Client: The target is a NIPSNAP domain-containing protein from Rhodobacterales.

Target sequence: MKEYLTIRTASNQSASVGAALTATRLADGAARAIGLFSPQIGASVNTVFAIVSGEDRAALDRAAGEIGAIADVTSVDRQALTPAAERNLDMLGDSPAMFTNRWFHVLSDKAEAFEQDTIPVWDGFEHDTKCNVIGLWHTAPRDGVTSYLLVARYDDLLAWSNSRYYNMDPNAPKPAWVESFARRRGYMTDTSVIATRCIGTSAA

Starting minibinder: DDFDDLDDDELIKLIKQIFKILADENGIDFDEDDFDKMKVEIKKEDDNQLFVKFENGDDVIEFYLNKFSDLFK

Backbone model:
Amino acid sequence: MKEYLTIRTASNQSASVGAALTATRLADGAARAIGLFSPQIGASVNTVFAIVSGEDRAALDRAAGEIGAIADVTSVDRQALTPAAERNLDMLGDSPAMFTNRWFHVLSDKAEAFEQDTIPVWDGFEHDTKCNVIGLWHTAPRDGVTSYLLVARYDDLLAWSNSRYYNMDPNAPKPAWVESFARRRGYMTDTSVIATRCIGTSAA
Amino acid sequence: DDFDDLDDDELIKLIKQIFKILADENGIDFDEDDFDKMKVEIKKEDDNQLFVKFENGDDVIEFYLNKFSDLFK
């Protein structure tokens, strides 16, 4: 089972909290933060994001409680993740690579169409952009909206900038993923991206 | 990758690149020739955090830009 955690910290304490997280063995080994992220673009520096894997709900509950007890943690927000497609999971924890944590808030009656305009084009997208798609997860539907988390890995900020279609060879044929990503915008109520750099994982 | 070593011109170029990426992510059409017409505010909020705000009339795009801690390097 997986959760996405937003870990808020006291002012100027996110580095020490991040270091404490990498040194912590969560839930006596029944859980692990398989990716720890420091926001570079799009969120307060006083935040650490995590993807936590656990054996069951009780392990995830214990892990969140242990994280909340770390000095200078002020809150822990939790979002349960249901996999739509997992891909390059072994690349989580690749420090200090860049990870884009994208949220798509999709009309629930369009969720299947959103997935069909996202997942099938990943081979072409990775080939053209040099990114690695980590996976796509969603939350439970709420008020007619299903929120999707897409995580992708880039070597750095320059690689992320170069992945934008407007920076690609204008003489090359238009990739299929360009049109698919344009179509999926019609299924969303909102979207956001946080570009992060990986801190590592929690202790094994 | 770290922005704390950039002079003002290099920092503005980085911030323009980030804005363009975020506009593209949100499906916002943006003419690069209009960039100089936008009101841009940059505020240092912590030793490791910049707040950046772009305004064009009622349209506002804002984001944090943070350095990656030396502790993790």

Consultant: All structures and binding outcomes here are computed predictions rather than measurements.

Client: What do Ile18Leu, Asn48His and Tyr64Ser do together in the binder?

Consultant: Helical Ile18 rests on target Ile41, and loop residue Asn48 grazes target Val45. Tyr64, in the third strand, makes a backbone-to-backbone hydrogen bond with target Gly42 and lies against Ala43 and Ser44. The variant ranks far lower, with no reliable bound arrangement. Losing the aromatic ring may matter, but the replacements cannot be separated. The starting design remains the template.

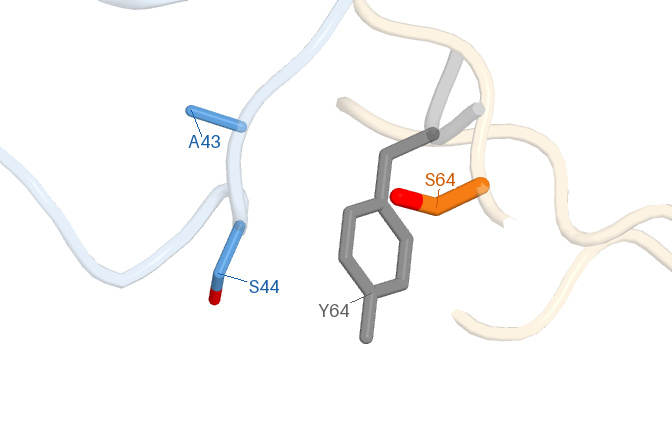
Tyr64Ser on the template's pose near target Ala43 and Ser44, with the old side chain gray, the new one orange and target residues blue. Dashes in these pictures mark polar contacts in a single prediction; the description keeps to bonds found in a majority of the models.

Client: How about Asp46Pro, Tyr64Gln and Asn66Asp?

Consultant: Asp46, in the first strand, brushes target Ser11, Asn12, Val45 and Asn46. Asn66, on Tyr64's strand, hydrogen-bonds to the backbone of target Pro39 and Ala43, pairs backbones with Gln40 and packs against Gln40 and Val45. The combination is predicted to be severely damaging, leaving the binder's placement uncertain. Aspartate lacks asparagine's hydrogen-bond donor and proline disrupts strands, so there are several possible causes.

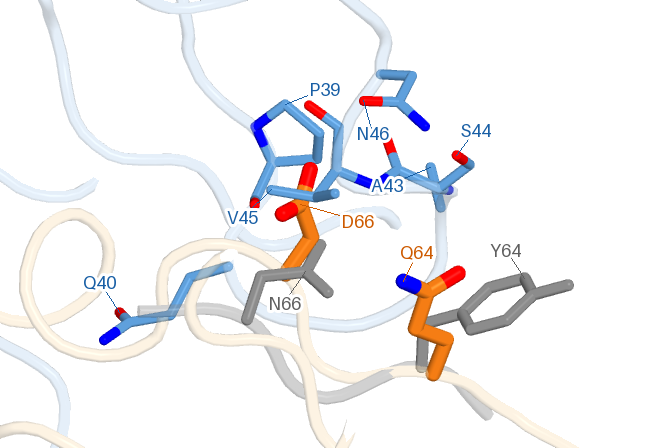
Tyr64Gln and Asn66Asp on the template's pose, with target Pro39, Gln40 and Ala43 to Asn46.

Client: And Gly27Tyr, Gln49Trp and Leu65His?

Consultant: Gly27, in a loop, just reaches target Arg185. Gln49, in the second strand, contacts target Val45 and hydrogen-bonds to its backbone, while Leu65 skims target Gln40 and Ile41. This is a much poorer predicted binder, with no dependable docking. The added rings might crowd the interface or disturb the fold.

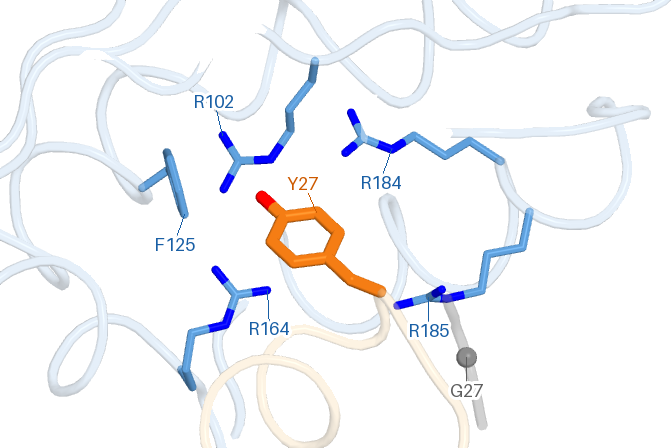
Gly27Tyr on the template's pose, near target Arg102, Arg164 and Arg185.

Client: What about Leu22Phe, Tyr64Leu and Phe72Leu?

Consultant: Leu22, in the helix, lightly touches target Ile41, Trp160 and Val193. Tyr64 covers target Ala43 and Ser44, and loop residue Phe72 sits against target Ala15, Gly18 and Ile199. By the score, the variant is far inferior, and no convincing complex emerges. Shape may matter, since all the new residues are hydrophobic. Tyr64 has yet to be replaced alone, so its role is unproven.

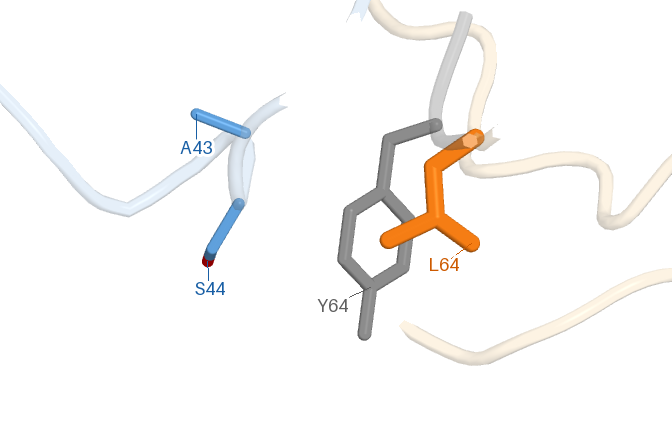
Tyr64Leu beside target Ala43 and Ser44.

Client: What happens with Ser69Val alone?

Consultant: Ser69 sits in the loop after the third strand, making only glancing contact with target Ala15. The variant ranks much lower and has no trustworthy placement. That faint contact does not explain it; perhaps the loop needs a small polar residue to hold its shape.

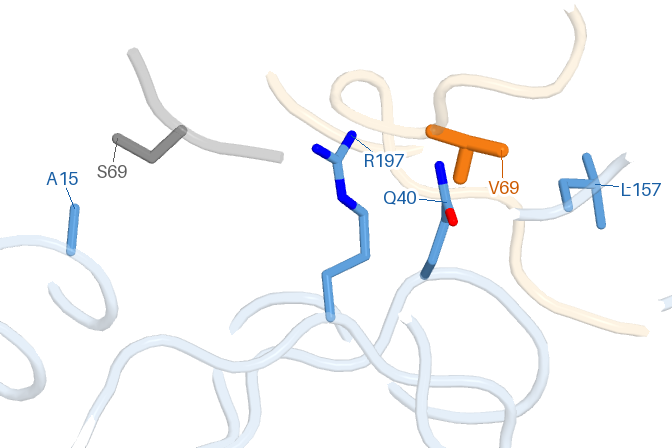
Ser69Val on the template's pose, among target Ala15, Gln40, Leu157 and Arg197.

Client: And Asn66Met?

Consultant: Asn66 is the residue whose amide bonds to the backbone of target Pro39 and Ala43. The prediction is that replacing it is highly damaging, with no settled binding mode. Methionine offers packing but cannot reproduce those hydrogen bonds, which probably anchor the strand.

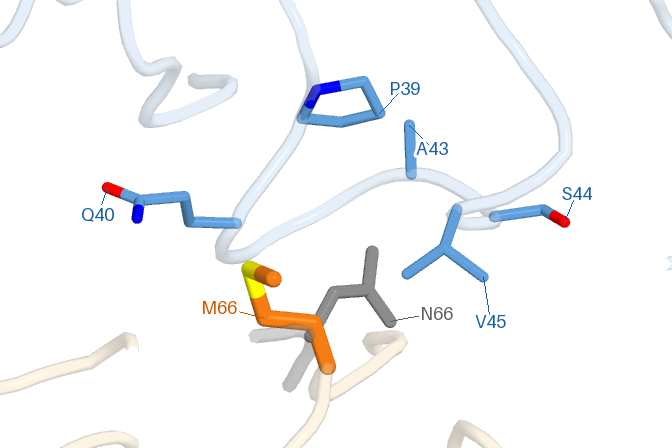
Asn66Met with target Pro39, Gln40, Ala43, Ser44 and Val45.

Client: How does Phe63Leu fare?

Consultant: Phe63, in the third strand, grazes target Ile41. The variant is a poorer predicted binder. Leu63 brushes Ile41 and Gly42, and binder Asn26, Asp46 and Leu65 gain packing on target Thr191, Asn12 and Ile41 respectively, while Glu25 loses target Val193. These shifts give no clear explanation, though the ring may support the binder's own core.

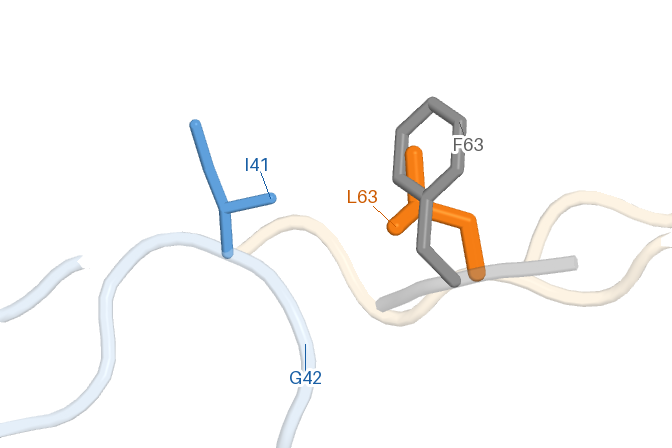
Phe63Leu next to target Ile41 and Gly42.

Client: What does Leu22Asn do?

Consultant: Leu22 lies at the edge of the hydrophobic patch of target Ile41, Trp160 and Val193. With asparagine, the design is greatly inferior by the score, and its position on the target is unresolved. A polar amide probably suits these surroundings poorly, and the earlier phenylalanine variant suggests that size could matter too.

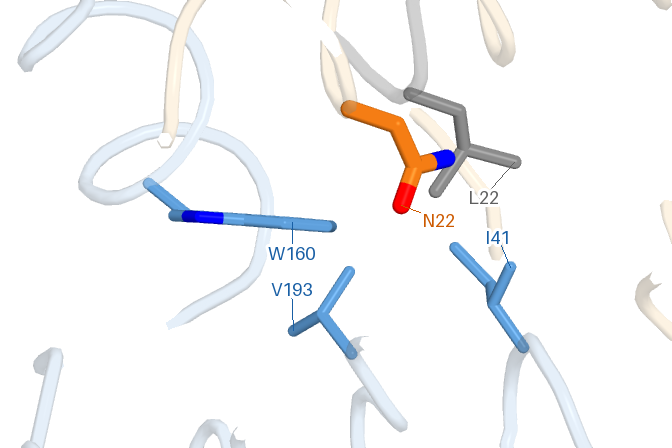
Leu22Asn near target Ile41, Trp160 and Val193.

Client: Suppose Ile18Tyr, Leu22Phe and Glu25Val come together?

Consultant: All are in the helix, where Ile18 and Leu22 face target Ile41. Glu25 forms salt bridges with target Arg102 and Arg164, packs on Arg102 and Val193, and bonds to Arg185 through its own backbone. The variant ranks far below the template, without a credible bound structure. Crowding around Ile41 is plausible, but no single replacement can be blamed.

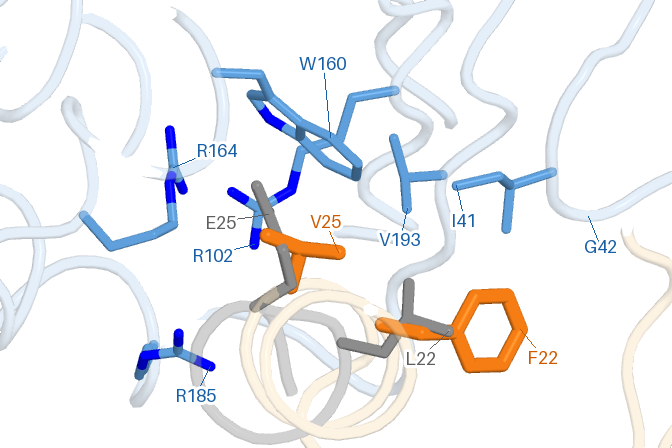
Glu25Val and Leu22Phe with target Ile41, Arg102, Trp160, Arg164 and Val193.

Client: And Asp24Ser, Glu25Val and Asn56Lys?

Consultant: Like Glu25, Asp24 has a salt bridge to target Arg164 and a backbone bond to Arg185; it also leans on target Tyr166. Asn56, in the second strand, has no stable target contact. The set is predicted to be tolerated, ranking about level, and the template stays.

Ser24 and Val25 lose the salt bridges but keep their bonds to Arg185. Ser24 still meets Tyr166, while Val25 packs on Arg102 and Val193 and adds a backbone bond to Arg102. Lys56 makes no lasting contact, and binder Phe68 loses target Pro96. The charges seem dispensable, so Glu25Val is unlikely to explain the previous result by itself.

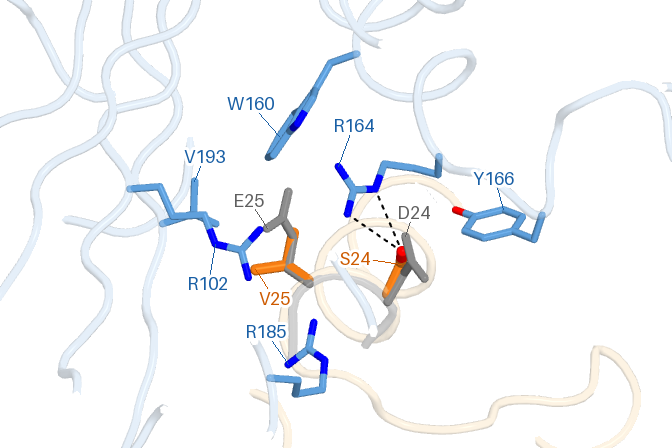
Glu25Val and Asp24Ser facing target Arg102, Arg164, Tyr166, Arg185 and Val193.

Client: What about Asp46Ser?

Consultant: Asp46 has just those light contacts with target Ser11, Asn12, Val45 and Asn46. The replacement is predicted to be advantageous, and this variant becomes the template. Ser46 only grazes Asn12, while binder Phe72 gains packing on target Ala19. The contacts say little about why, but a small neutral residue may fit better than a carboxylate with no charged partner.

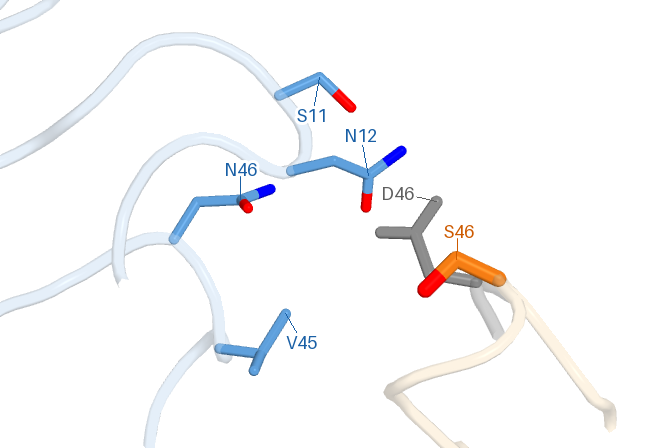
Asp46Ser beside target Ser11, Asn12, Val45 and Asn46.

Client: With Ser46 in place, what does Asn66Met do?

Consultant: Asn66 still bonds to the backbone of target Pro39, Gln40 and Ala43. The variant ranks far lower, again with no reliable placement. Ser46 apparently cannot compensate for losing the amide.

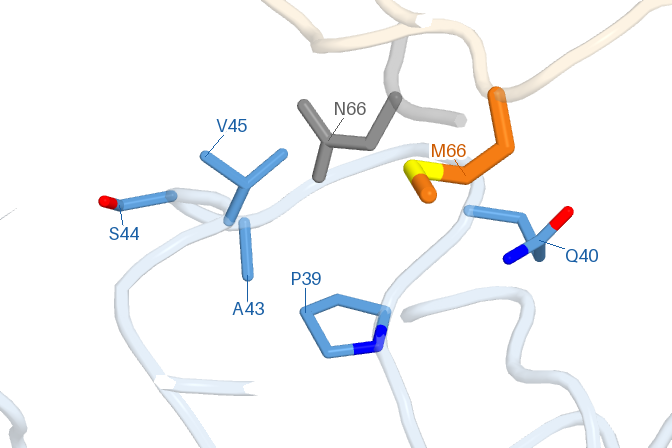
Asn66Met amid target Pro39, Gln40, Ala43, Ser44 and Val45.

Client: And Asn66Pro?

Consultant: Besides its side-chain bonds, Asn66 pairs its main chain with that of target Gln40. Proline gives a far poorer predicted binder whose docking is uncertain. It lacks both the side-chain amide and a backbone NH, so it probably disrupts the whole network. The template keeps Asn66.

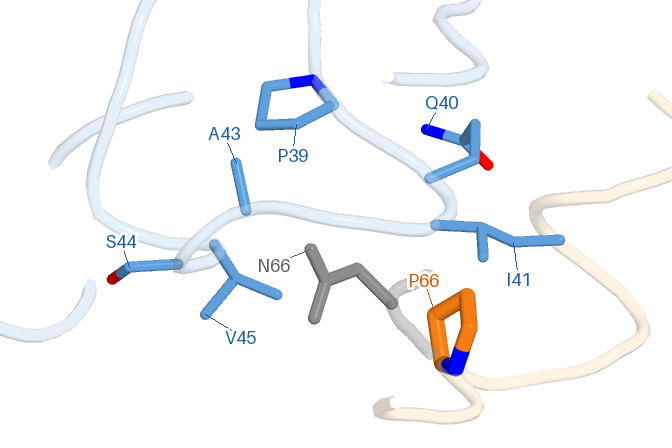
Asn66Pro with target Pro39, Gln40, Ile41, Ala43 and Val45.

Client: How do Glu25Ile, Gln49Glu and Phe72Leu work out?

Consultant: In this template, Glu25 has its salt bridges and packs on target Trp160, Arg164 and Val193. Gln49 holds target Val45, and Phe72 covers target Ala15, Gly18, Ala19 and Ile199. By the score, the variant is about equal, so it is not carried forward.

Ile25 keeps that packing, adds Arg102, and bonds through its backbone to Arg102 and Arg185. Glu49 preserves the Val45 contacts. Leu72 has no steady contact, and binder Phe68 and Leu71 lose target Pro96 and Ala15 respectively. Gains and losses may cancel, or Phe72's contacts may contribute little.

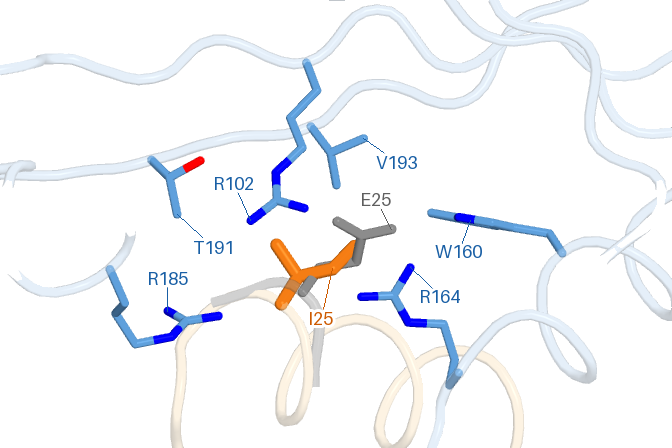
Glu25Ile among target Arg102, Trp160, Arg164, Arg185 and Val193.

Client: What of Glu25Val, Asn26Gln and Leu71Val?

Consultant: Glu25 pairs with target Arg102 and Arg164, its helix neighbor Asn26 brushes target Arg185 and Thr191, and loop residue Leu71 rests on target Ala15. The variant is superior by the score and becomes the template. Val25 packs on Arg102 and Val193, with backbone bonds to Arg102 and Arg185. Gln26 hydrogen-bonds to the backbone of Thr191, and Val71 retains Ala15. Glutamine's longer reach may help, but none of these replacements is isolated.

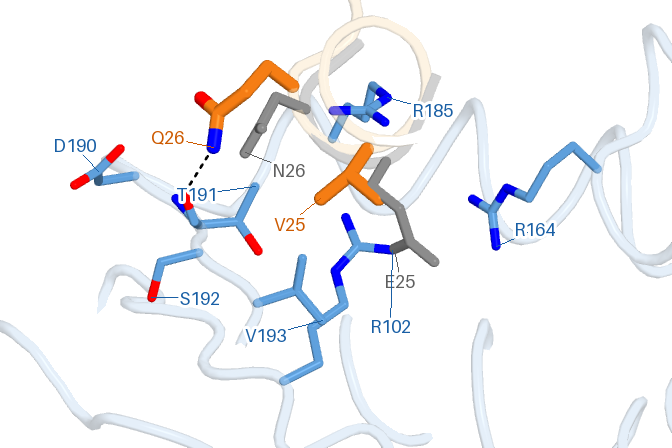
Glu25Val and Asn26Gln near target Arg102, Arg185, Thr191 and Val193.

Client: Which design is best overall?

Consultant: That last variant, carrying Glu25Val, Asn26Gln, Asp46Ser and Leu71Val. It ranks far above the starting design, and its interface is predicted with confidence.

Final sequence: DDFDDLDDDELIKLIKQIFKILADVQGIDFDEDDFDKMKVEIKKESDNQLFVKFENGDDVIEFYLNKFSDVFK

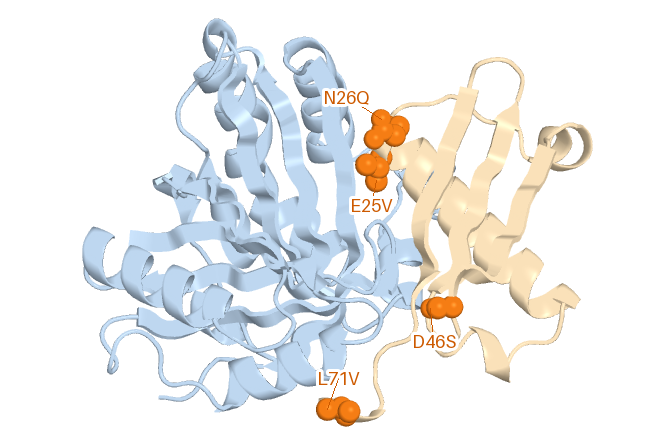
The final complex, with the target pale blue, the binder pale orange and side chains that differ from the start as orange spheres.

Client: So what does this target want from a binder?

Consultant: The predictions favor a strand running along target Pro39 to Val45, with asparagine at binder position 66 to bond to the target's backbone. Tyr64 and Gln49 flank it, though the evidence for keeping tyrosine comes only from combined replacements.

On the binder's helix, they favor aliphatic Ile18 and Leu22 near target Ile41, with Lys20, Ile21 and Asp24 meeting the target's Trp160 to Tyr166 region. Position 25 accepts a branched hydrophobic side chain, and valine there with Gln26 belongs to the best combination. Small, neutral serine is favored at 46. In the best model, binder Phe68, Val71 and Phe72 add hydrophobic packing, and Asp1 pairs with target Arg197.

The predictions argue against methionine or proline at 66, asparagine at 22, valine at 69 and leucine at 63, and less directly against extra bulk near target Ile41. Even positions that scarcely contact the target can matter greatly to predicted binding.